Designing a minibinder against bacterial TsaE

How does a small protein grip a surface that is part bare backbone, part grease and part charge? This site on TsaE, a bacterial tRNA threonylcarbamoyladenosine biosynthesis protein, offers a strand edge for hydrogen bonding, flanked by isoleucines, aromatic rings and acidic side chains. A binder has to cover the nonpolar patches without leaving the polar groups buried and unpaired.

Target sequence: MPEVVVSHSAEETRSLGRSLAEHLVPGDLVAFRGNLGTGKTCMIQGVCEGLQVRDVVNSPTFIIINHYEGRLGERDVPVYHFDLYRLTGAKEELEGIGGPEFFSGDGICLVEWADRAWEQLPSPRWEVDLQHSGEAGRRVSWRWTGALKED

Starting binder, 90 residues: MSPEELFRRYLREQGVTDLSLYRIVFGIPLEEGEVAIVTSEEGGEQRIRVFHLDAEREEAVEVAEAKSFREAKRIARELAKELKREERRR

Co-folded model of the target and the binder:
């Protein structure tokens, strides 16, 4: 079921990220889209907190994929943080940077600017939309795109 | 010096004039640097290489060339584990 929440601060957006992390399992991909300044990185920081990542989490700017060490319970789980901002959307571009090797792997993928390669990302997946809501607020929603997510 | 600056300096020192042919596609952060997978396009062929971008020594060191992203990922993860253990021992 889609959930839409309005966030009024960076702390609320991070908290939404921590909540989303509770639904993630190894192999999941979370595709984030939203214009500049809508809190994608902030929410990803929250997801990483929920996954017990201790690394400093910033939006990658030159490096396309950052690897963080996360945990789910007592299991180590790699977290792959993608920033697709610099991709042009050209056919085969995502494959050319080795993206599929990370999608079908043992970790959790968090993809910023996912709309730069939307149709090339695996399904089923989590999709997160962030939009401005008034001057200071953010409208945040997420959904699982498969038939059923066991829960 | 950031891993990006170290790598760009390395390329210039190697005589590379077109930096756009090189991309850091994957990184594992360290306390003092990064383990990186770099791709390059020369003569129509893609090369996949693993680097240690050492911020402490201010050096970029090519550690391996891989035949696939799977191999590069494995090498990078193992190298990062080794380097992180060394960081903790200091």
């Amino acid at each position: 079921m889609p959930e839409v929440v309005v966030s009024h601060s960076a702390e609320e957006t991070r908290s939404l990220g921590r909540s989303l992390a509770e639904h993630l399992v190894p192999g999941d991909l979370v595709a984030f889209r939203g214009n500049l300044g809508t809190g994608k990185t902030c929410m990803i920081q929250g997801v990483c907190e929920g996954l017990q990542v201790r690394d400093v989490v910033n939006s990658p700017t030159f490096i396309i994929i950052n690897h963080y060490e996360g945990r789910l319970g007592e299991r180590d789980v790699p977290v792959y943080h993608f920033d697709l901002y610099r991709l042009t959307g050209a056919k085969e571009e995502l494959e050319g940077i080795g993206g599929p090797e990370f999608f079908s792997g043992d970790g959790i993928c968090l993809v910023e600017w996912a709309d730069r390669a939307w149709e090339q990302l695996p399904s089923p997946r989590w999709e997160v939309d962030l939009q401005h809501s008034g001057e200071a607020g953010r409208r945040v929603s997420w959904r699982w795109t498969g038939a059923l997510k066991e829960d | 010096m950031s891993p990006e600056e170290l790598f760009r300096r390395y390329l210039r020192e190697q005589g590379v004039t077109d930096l756009s042919l090189y991309r850091i596609v994957f990184g594992i952060p360290l306390e003092e640097g990064e383990v990186a997978i770099v791709t390059s396009e020369e003569g129509g062929e893609q090369r996949i290489r693993v680097f240690h971008l050492d911020a402490e020594r201010e050096e970029a060191v090519e550690v391996a060339e891989a035949k696939s992203f799977r191999e590069a990922k494995r090498i990078a993860r193992e190298l990062a584990k080794e380097l992180k253990r060394e960081e903790r021992r200091r």

The binder's first strand pairs with the target's strand edge, and its two helices add contacts nearby. All structures and outcomes here are computed, so every change in binding is a prediction rather than a measurement. Each mutant is made from, and compared with, the best design so far, called the reference.

1. Q: In the binder's second helix, K73 hydrogen-bonds to target Y80 and lies against E101 and F102. What does K73F do? A: Computed binding holds about level, and the reference stays. The ring touches target G98, E101 and F102, but the bond to Y80 goes, as does a salt bridge from binder R77 to target D106. Added nonpolar contact may roughly offset the polar losses.

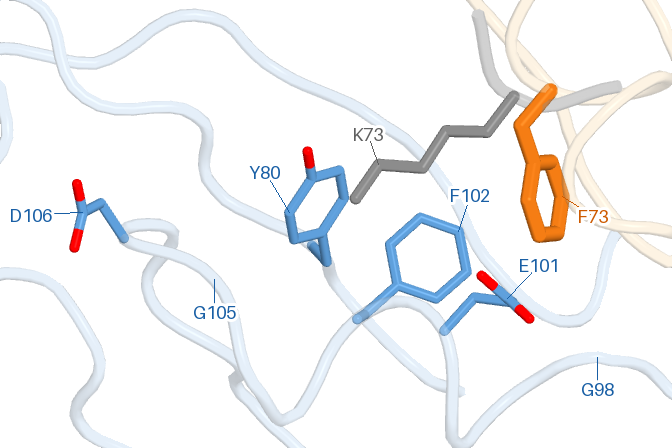
K73F near target Y80, E101 and F102, with the old side chain in gray, the new one in orange and target residues in blue. Dashes in these pictures mark polar contacts in a single prediction; only those that persist from model to model count as bonds in the text.

2. Q: Binder Q46, on the third strand, hydrogen-bonds to the backbone of target G96. How does Q46K fare? A: It is a poorer predicted binder. Lysine keeps that bond and binder R77 gains contact with target H67, but binder F69 loses touch with target G96. The longer, charged side chain may disturb the packing next to it.

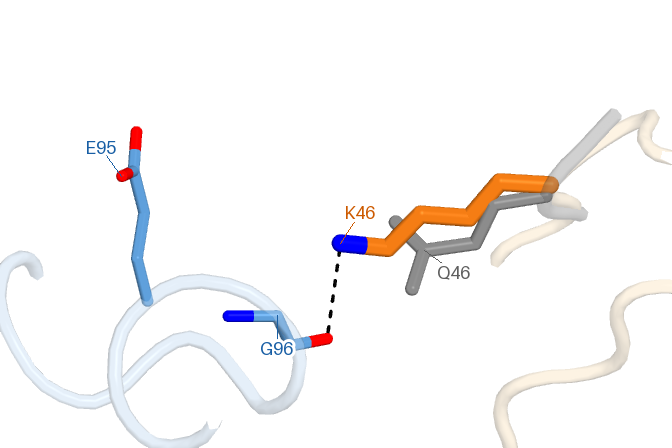
Q46K beside target E95 and G96.

3. Q: Binder F69, in the second helix, rests on target G96, I97 and G98. What happens with F69L? A: Computed binding goes down sharply. No reliable bound arrangement emerges, so there are no new contacts to inspect. Glycines leave their backbone exposed, and a flat ring probably covers such a surface better than branched leucine can.

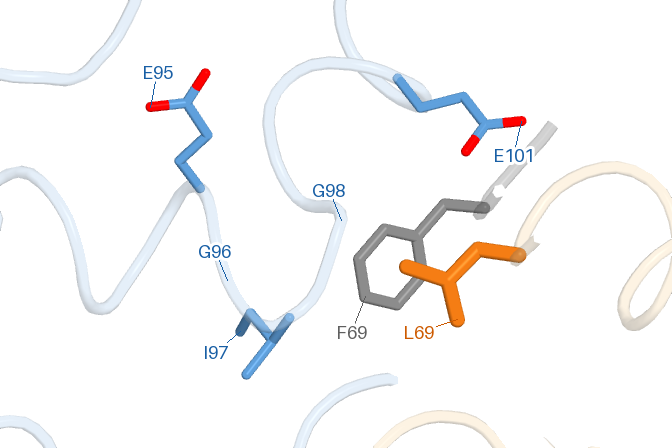
F69L with target G96, I97 and G98.

4. Q: What about F69V, which replaces the same ring over target G96 to G98 with a smaller side chain? A: This mutant also underperforms badly in silico and cannot be placed on the target with confidence. Valine has a short reach and is less comfortable in helices. Together, the two swaps suggest that being hydrophobic is not enough here.

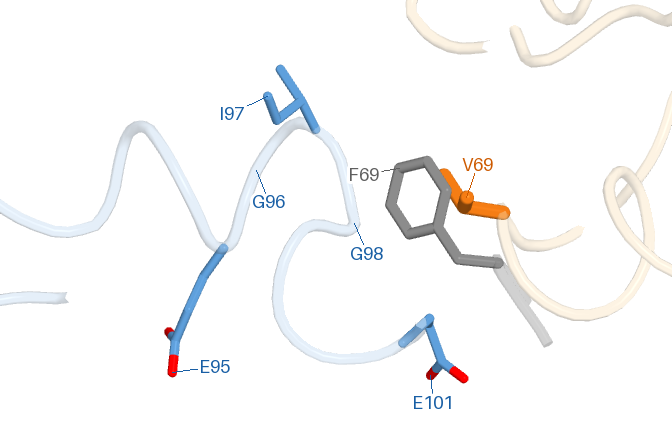
F69V with target G96, I97 and G98.

5. Q: Farther along that helix, binder K84 forms a salt bridge with target E69. Does K84R change anything? A: Predicted binding is essentially unchanged, so lysine stays. Arginine pairs with target D55 instead, and binder K73 loses its hydrogen bond to target Y80. Trading one acidic partner for another appears to be an even exchange.

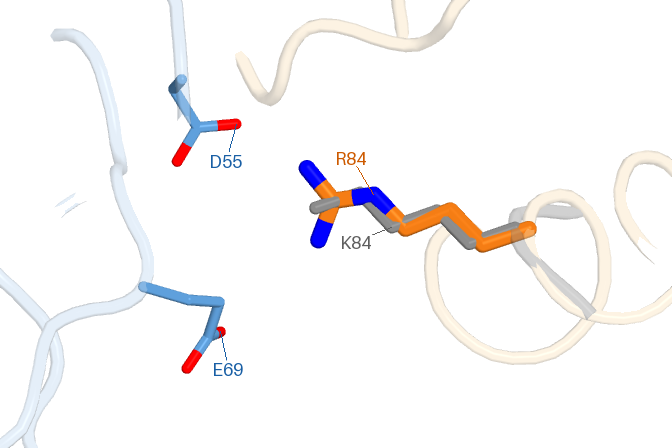
K84R with target D55 and E69.

6. Q: Binder R70, also in the second helix, leans on target E101 and forms a salt bridge with it. What comes of R70K? A: The mutant performs about like the reference in silico and is not carried forward. Lysine still touches E101 but makes no salt bridge, which suggests that this charge pair contributes little by itself.

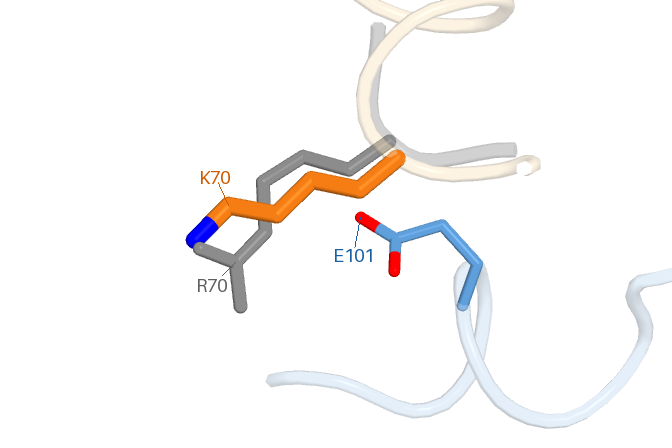
R70K next to target E101.

7. Q: On the binder's first strand, I24 sits against target F62 and I63. What is the effect of I24V? A: The modelled interface improves, and this mutant becomes the reference. Valine keeps both contacts and adds a backbone-to-backbone hydrogen bond with target I64, while binder K73 gains a salt bridge to target D106. Removing a carbon may let the strands settle closer, an example of how a side chain can influence backbone pairing.

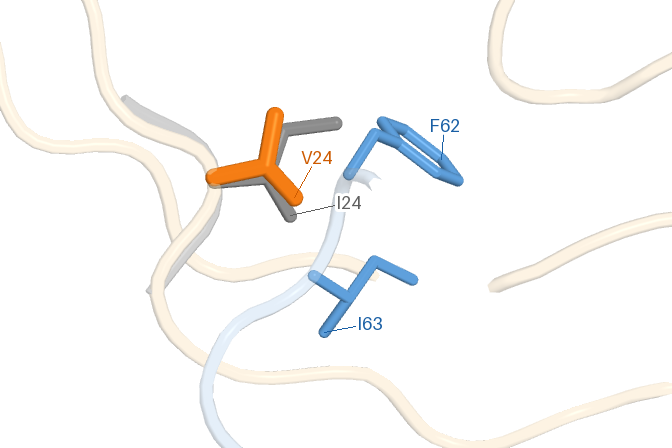
I24V with target F62 and I63.

8. Q: Binder K73 now hydrogen-bonds to target Y80, touches F102 and pairs with D106. How does K73R compare? A: It is expected to be a weaker binder. Arginine stays on F102 but gives up Y80 and D106 for a salt bridge with target E101, which binder R70 no longer contacts. Binder I28 also leaves target H67, though binder L53 reaches target F62. The two arginines may be competing for one acid.

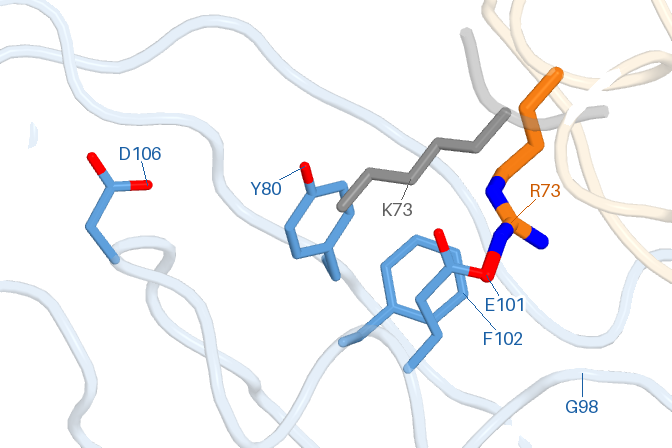
K73R among target Y80, E101, F102 and D106.

9. Q: Binder V25 pairs its backbone with target I65 and presses against target I97. What does the extra carbon of V25I do? A: Computed binding goes down. Isoleucine keeps the same partners, and binder K73 adds contact with target E101, so the contacts do not explain the drop. The space may simply fit valine better.

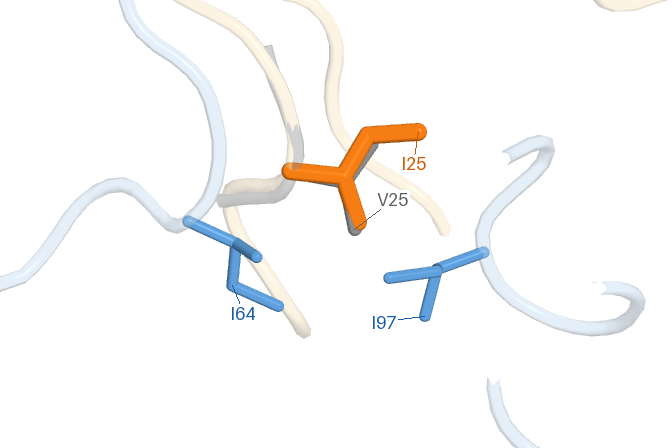
V25I with target I64 and I97.

10. Q: Binder G27, on the same strand, makes backbone hydrogen bonds with target I65 and H67. What follows from G27T? A: The mutant is a far poorer predicted binder, with no trustworthy placement on the target. Threonine puts a branched side chain where glycine has only hydrogen, and it plausibly obstructs the close approach that strand pairing needs.

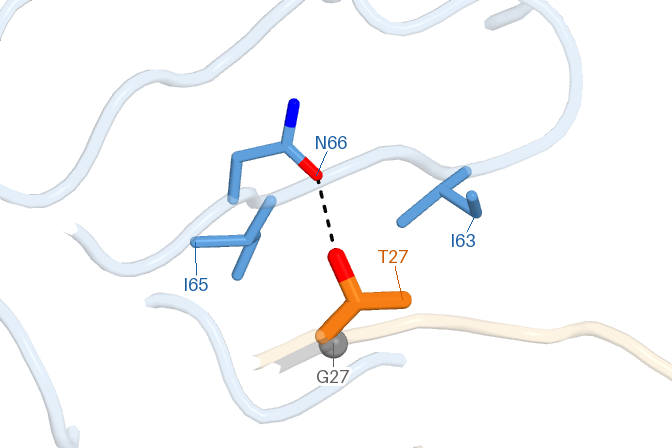
G27T with target I63, I65 and N66.

11. Q: Binder V24 touches target F62 and I63 and bonds to the backbone of I64. How does the aromatic swap V24F turn out? A: It underperforms in silico, and valine stays. All those contacts persist, while binder K73 switches its salt bridge from target D106 to E101. The cause is unclear, but valine beating both isoleucine and phenylalanine suggests a preference for less bulk.

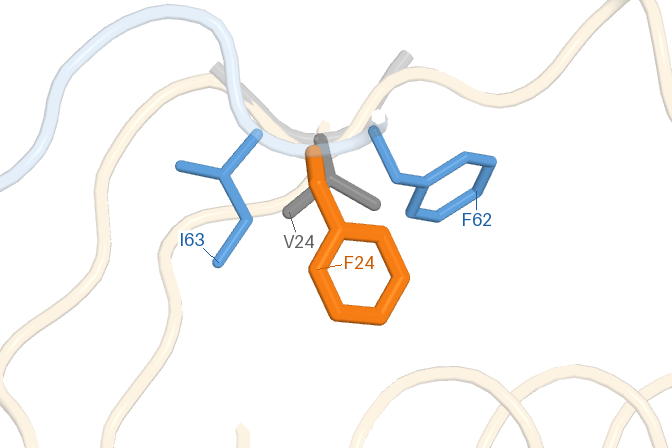
V24F with target F62 and I63.

12. Q: In the binder's first helix, E4 lies against target F62. What happens when E4G removes the side chain? A: The modelled interface deteriorates. Glycine hardly reaches F62, and binder K73 and R77 both lose their salt bridges to target D106, with K73 turning to E101. Lost packing could be responsible, as could glycine's tendency to loosen helices.

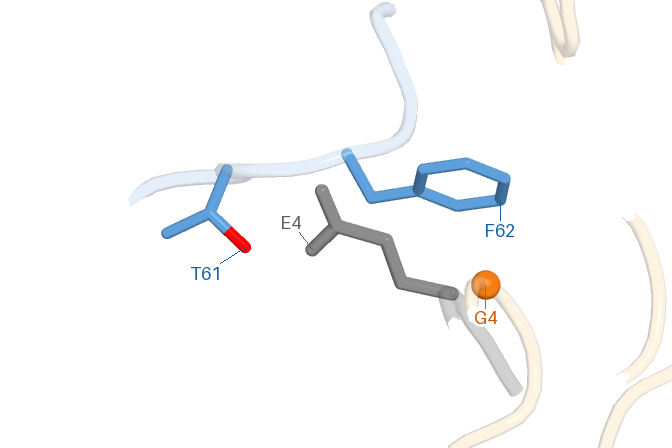
E4G near target T61 and F62.

13. Q: Next door, binder P3 only grazes target F62. Does P3V matter? A: Computed binding goes up, and the swap joins I24V in the reference. Valine makes just as little contact with F62, and binder K73 loses its salt bridge to target D106, so the contacts offer no explanation. Replacing proline may alter how the first helix begins.

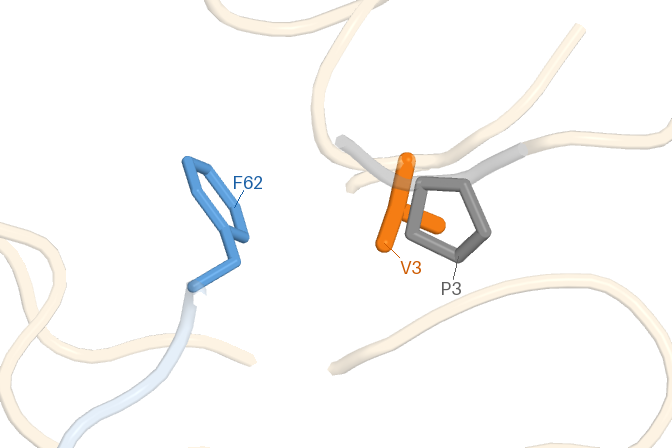
P3V near target F62.

14. Q: On the binder's first strand, F26 nestles among target I65, H67, Y80 and F102. What does adding a hydroxyl through F26Y do? A: The mutant outperforms the reference in silico and takes its place. Tyrosine keeps those neighbors and hydrogen-bonds to H67, while binder K73 gains a bond to the backbone of target E101. The likely benefit is a new polar link that costs no ring packing.

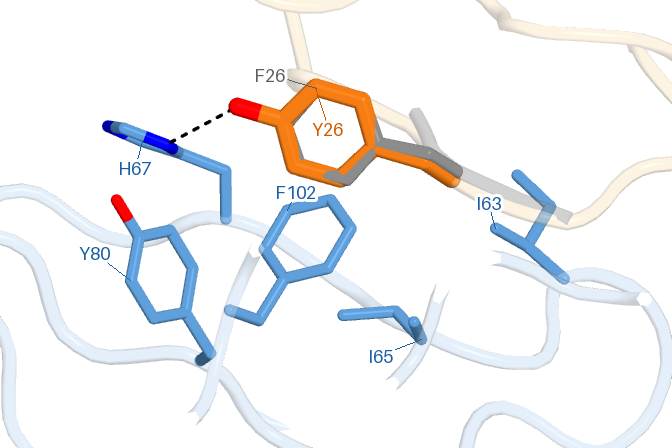
F26Y among target I65, H67, Y80 and F102.

15. Q: Binder E4 still rests on target F62. How does the shorter, neutral side chain of E4N fare? A: This mutant is expected to bind more weakly. Asparagine also touches F62, so the contacts leave the result unexplained. Glutamate may be better at stabilizing the start of a helix, where negative charge is generally favorable.

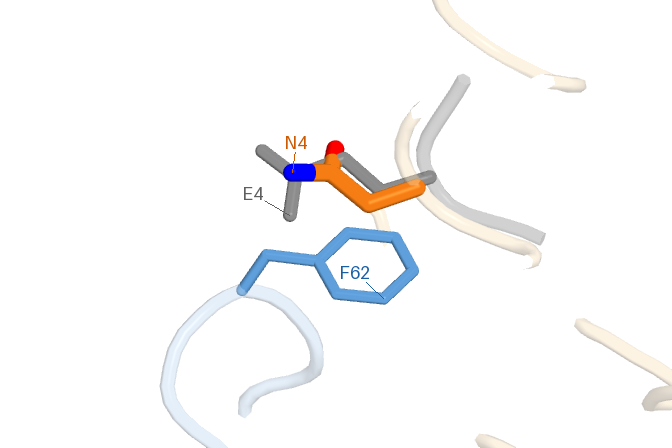
E4N beside target F62.

16. Q: What if E4W replaces that same glutamate, lying on target F62, with a large ring system? A: Predicted binding goes down, and glutamate stays. Tryptophan reaches target I63 as well as F62, so more contact is no guarantee of a gain. Glycine, asparagine and tryptophan all remove the negative charge, which fits a role for glutamate's charge or its helix preference.

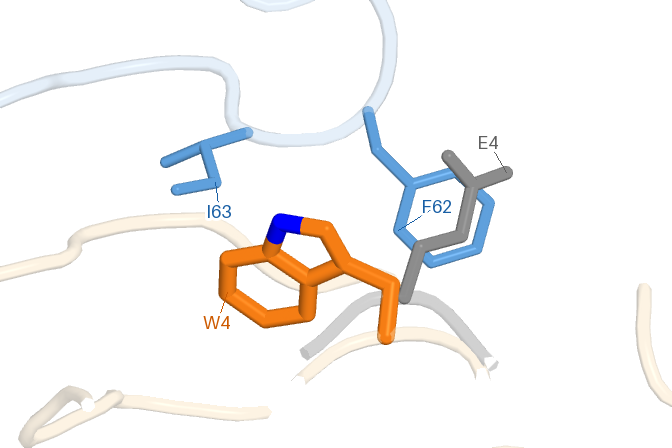
E4W with target F62 and I63.

17. Q: Binder Y26 contacts target I65, H67, Y80 and F102 and hydrogen-bonds to H67. What does Y26H do? A: The modelled interface deteriorates, so tyrosine is kept. Histidine has the same neighbors but bonds to the backbone of I65 instead of to H67. Its smaller, more polar ring probably fills this largely nonpolar pocket less well.

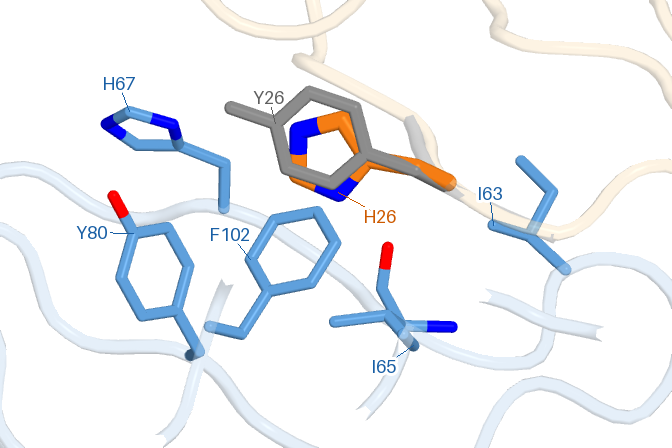
Y26H among target I65, H67, Y80 and F102.

The best design overall carries P3V, I24V and F26Y. It is a far better predicted binder than the starting design, and its interface is modelled with confidence.

Final sequence: MSVEELFRRYLREQGVTDLSLYRVVYGIPLEEGEVAIVTSEEGGEQRIRVFHLDAEREEAVEVAEAKSFREAKRIARELAKELKREERRR

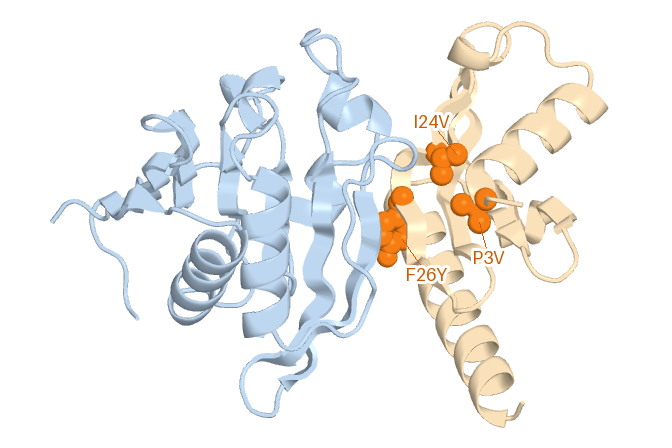
The final complex, with the target in pale blue, the binder in pale orange and side chains that differ from the start as orange spheres.

So what does TsaE want from a binder? The predictions favor close pairing between binder positions 24 to 27 and the backbone of target I64, I65 and H67. Along that stretch they prefer compact valines at 24 and 25, glycine at 27, and a tyrosine at 26 that both packs among the target's rings and hydrogen-bonds to H67. Extra bulk at 24, 25 or 27 is best avoided, above all at 27.

Beyond the strand, they favor phenylalanine at binder position 69 over target G96 to G98, where smaller aliphatic side chains are very costly, and glutamine rather than lysine at binder position 46. Lysine at 73 suits target Y80, E101 and F102; phenylalanine is tolerated there in the starting design, whereas arginine, tried later, lowers computed binding. Binder positions 70 and 84 accept either lysine or arginine. In the first helix, near target F62, the predictions favor valine over proline at 3 and keeping glutamate at 4, possibly for the sake of the helix itself as much as for any contact.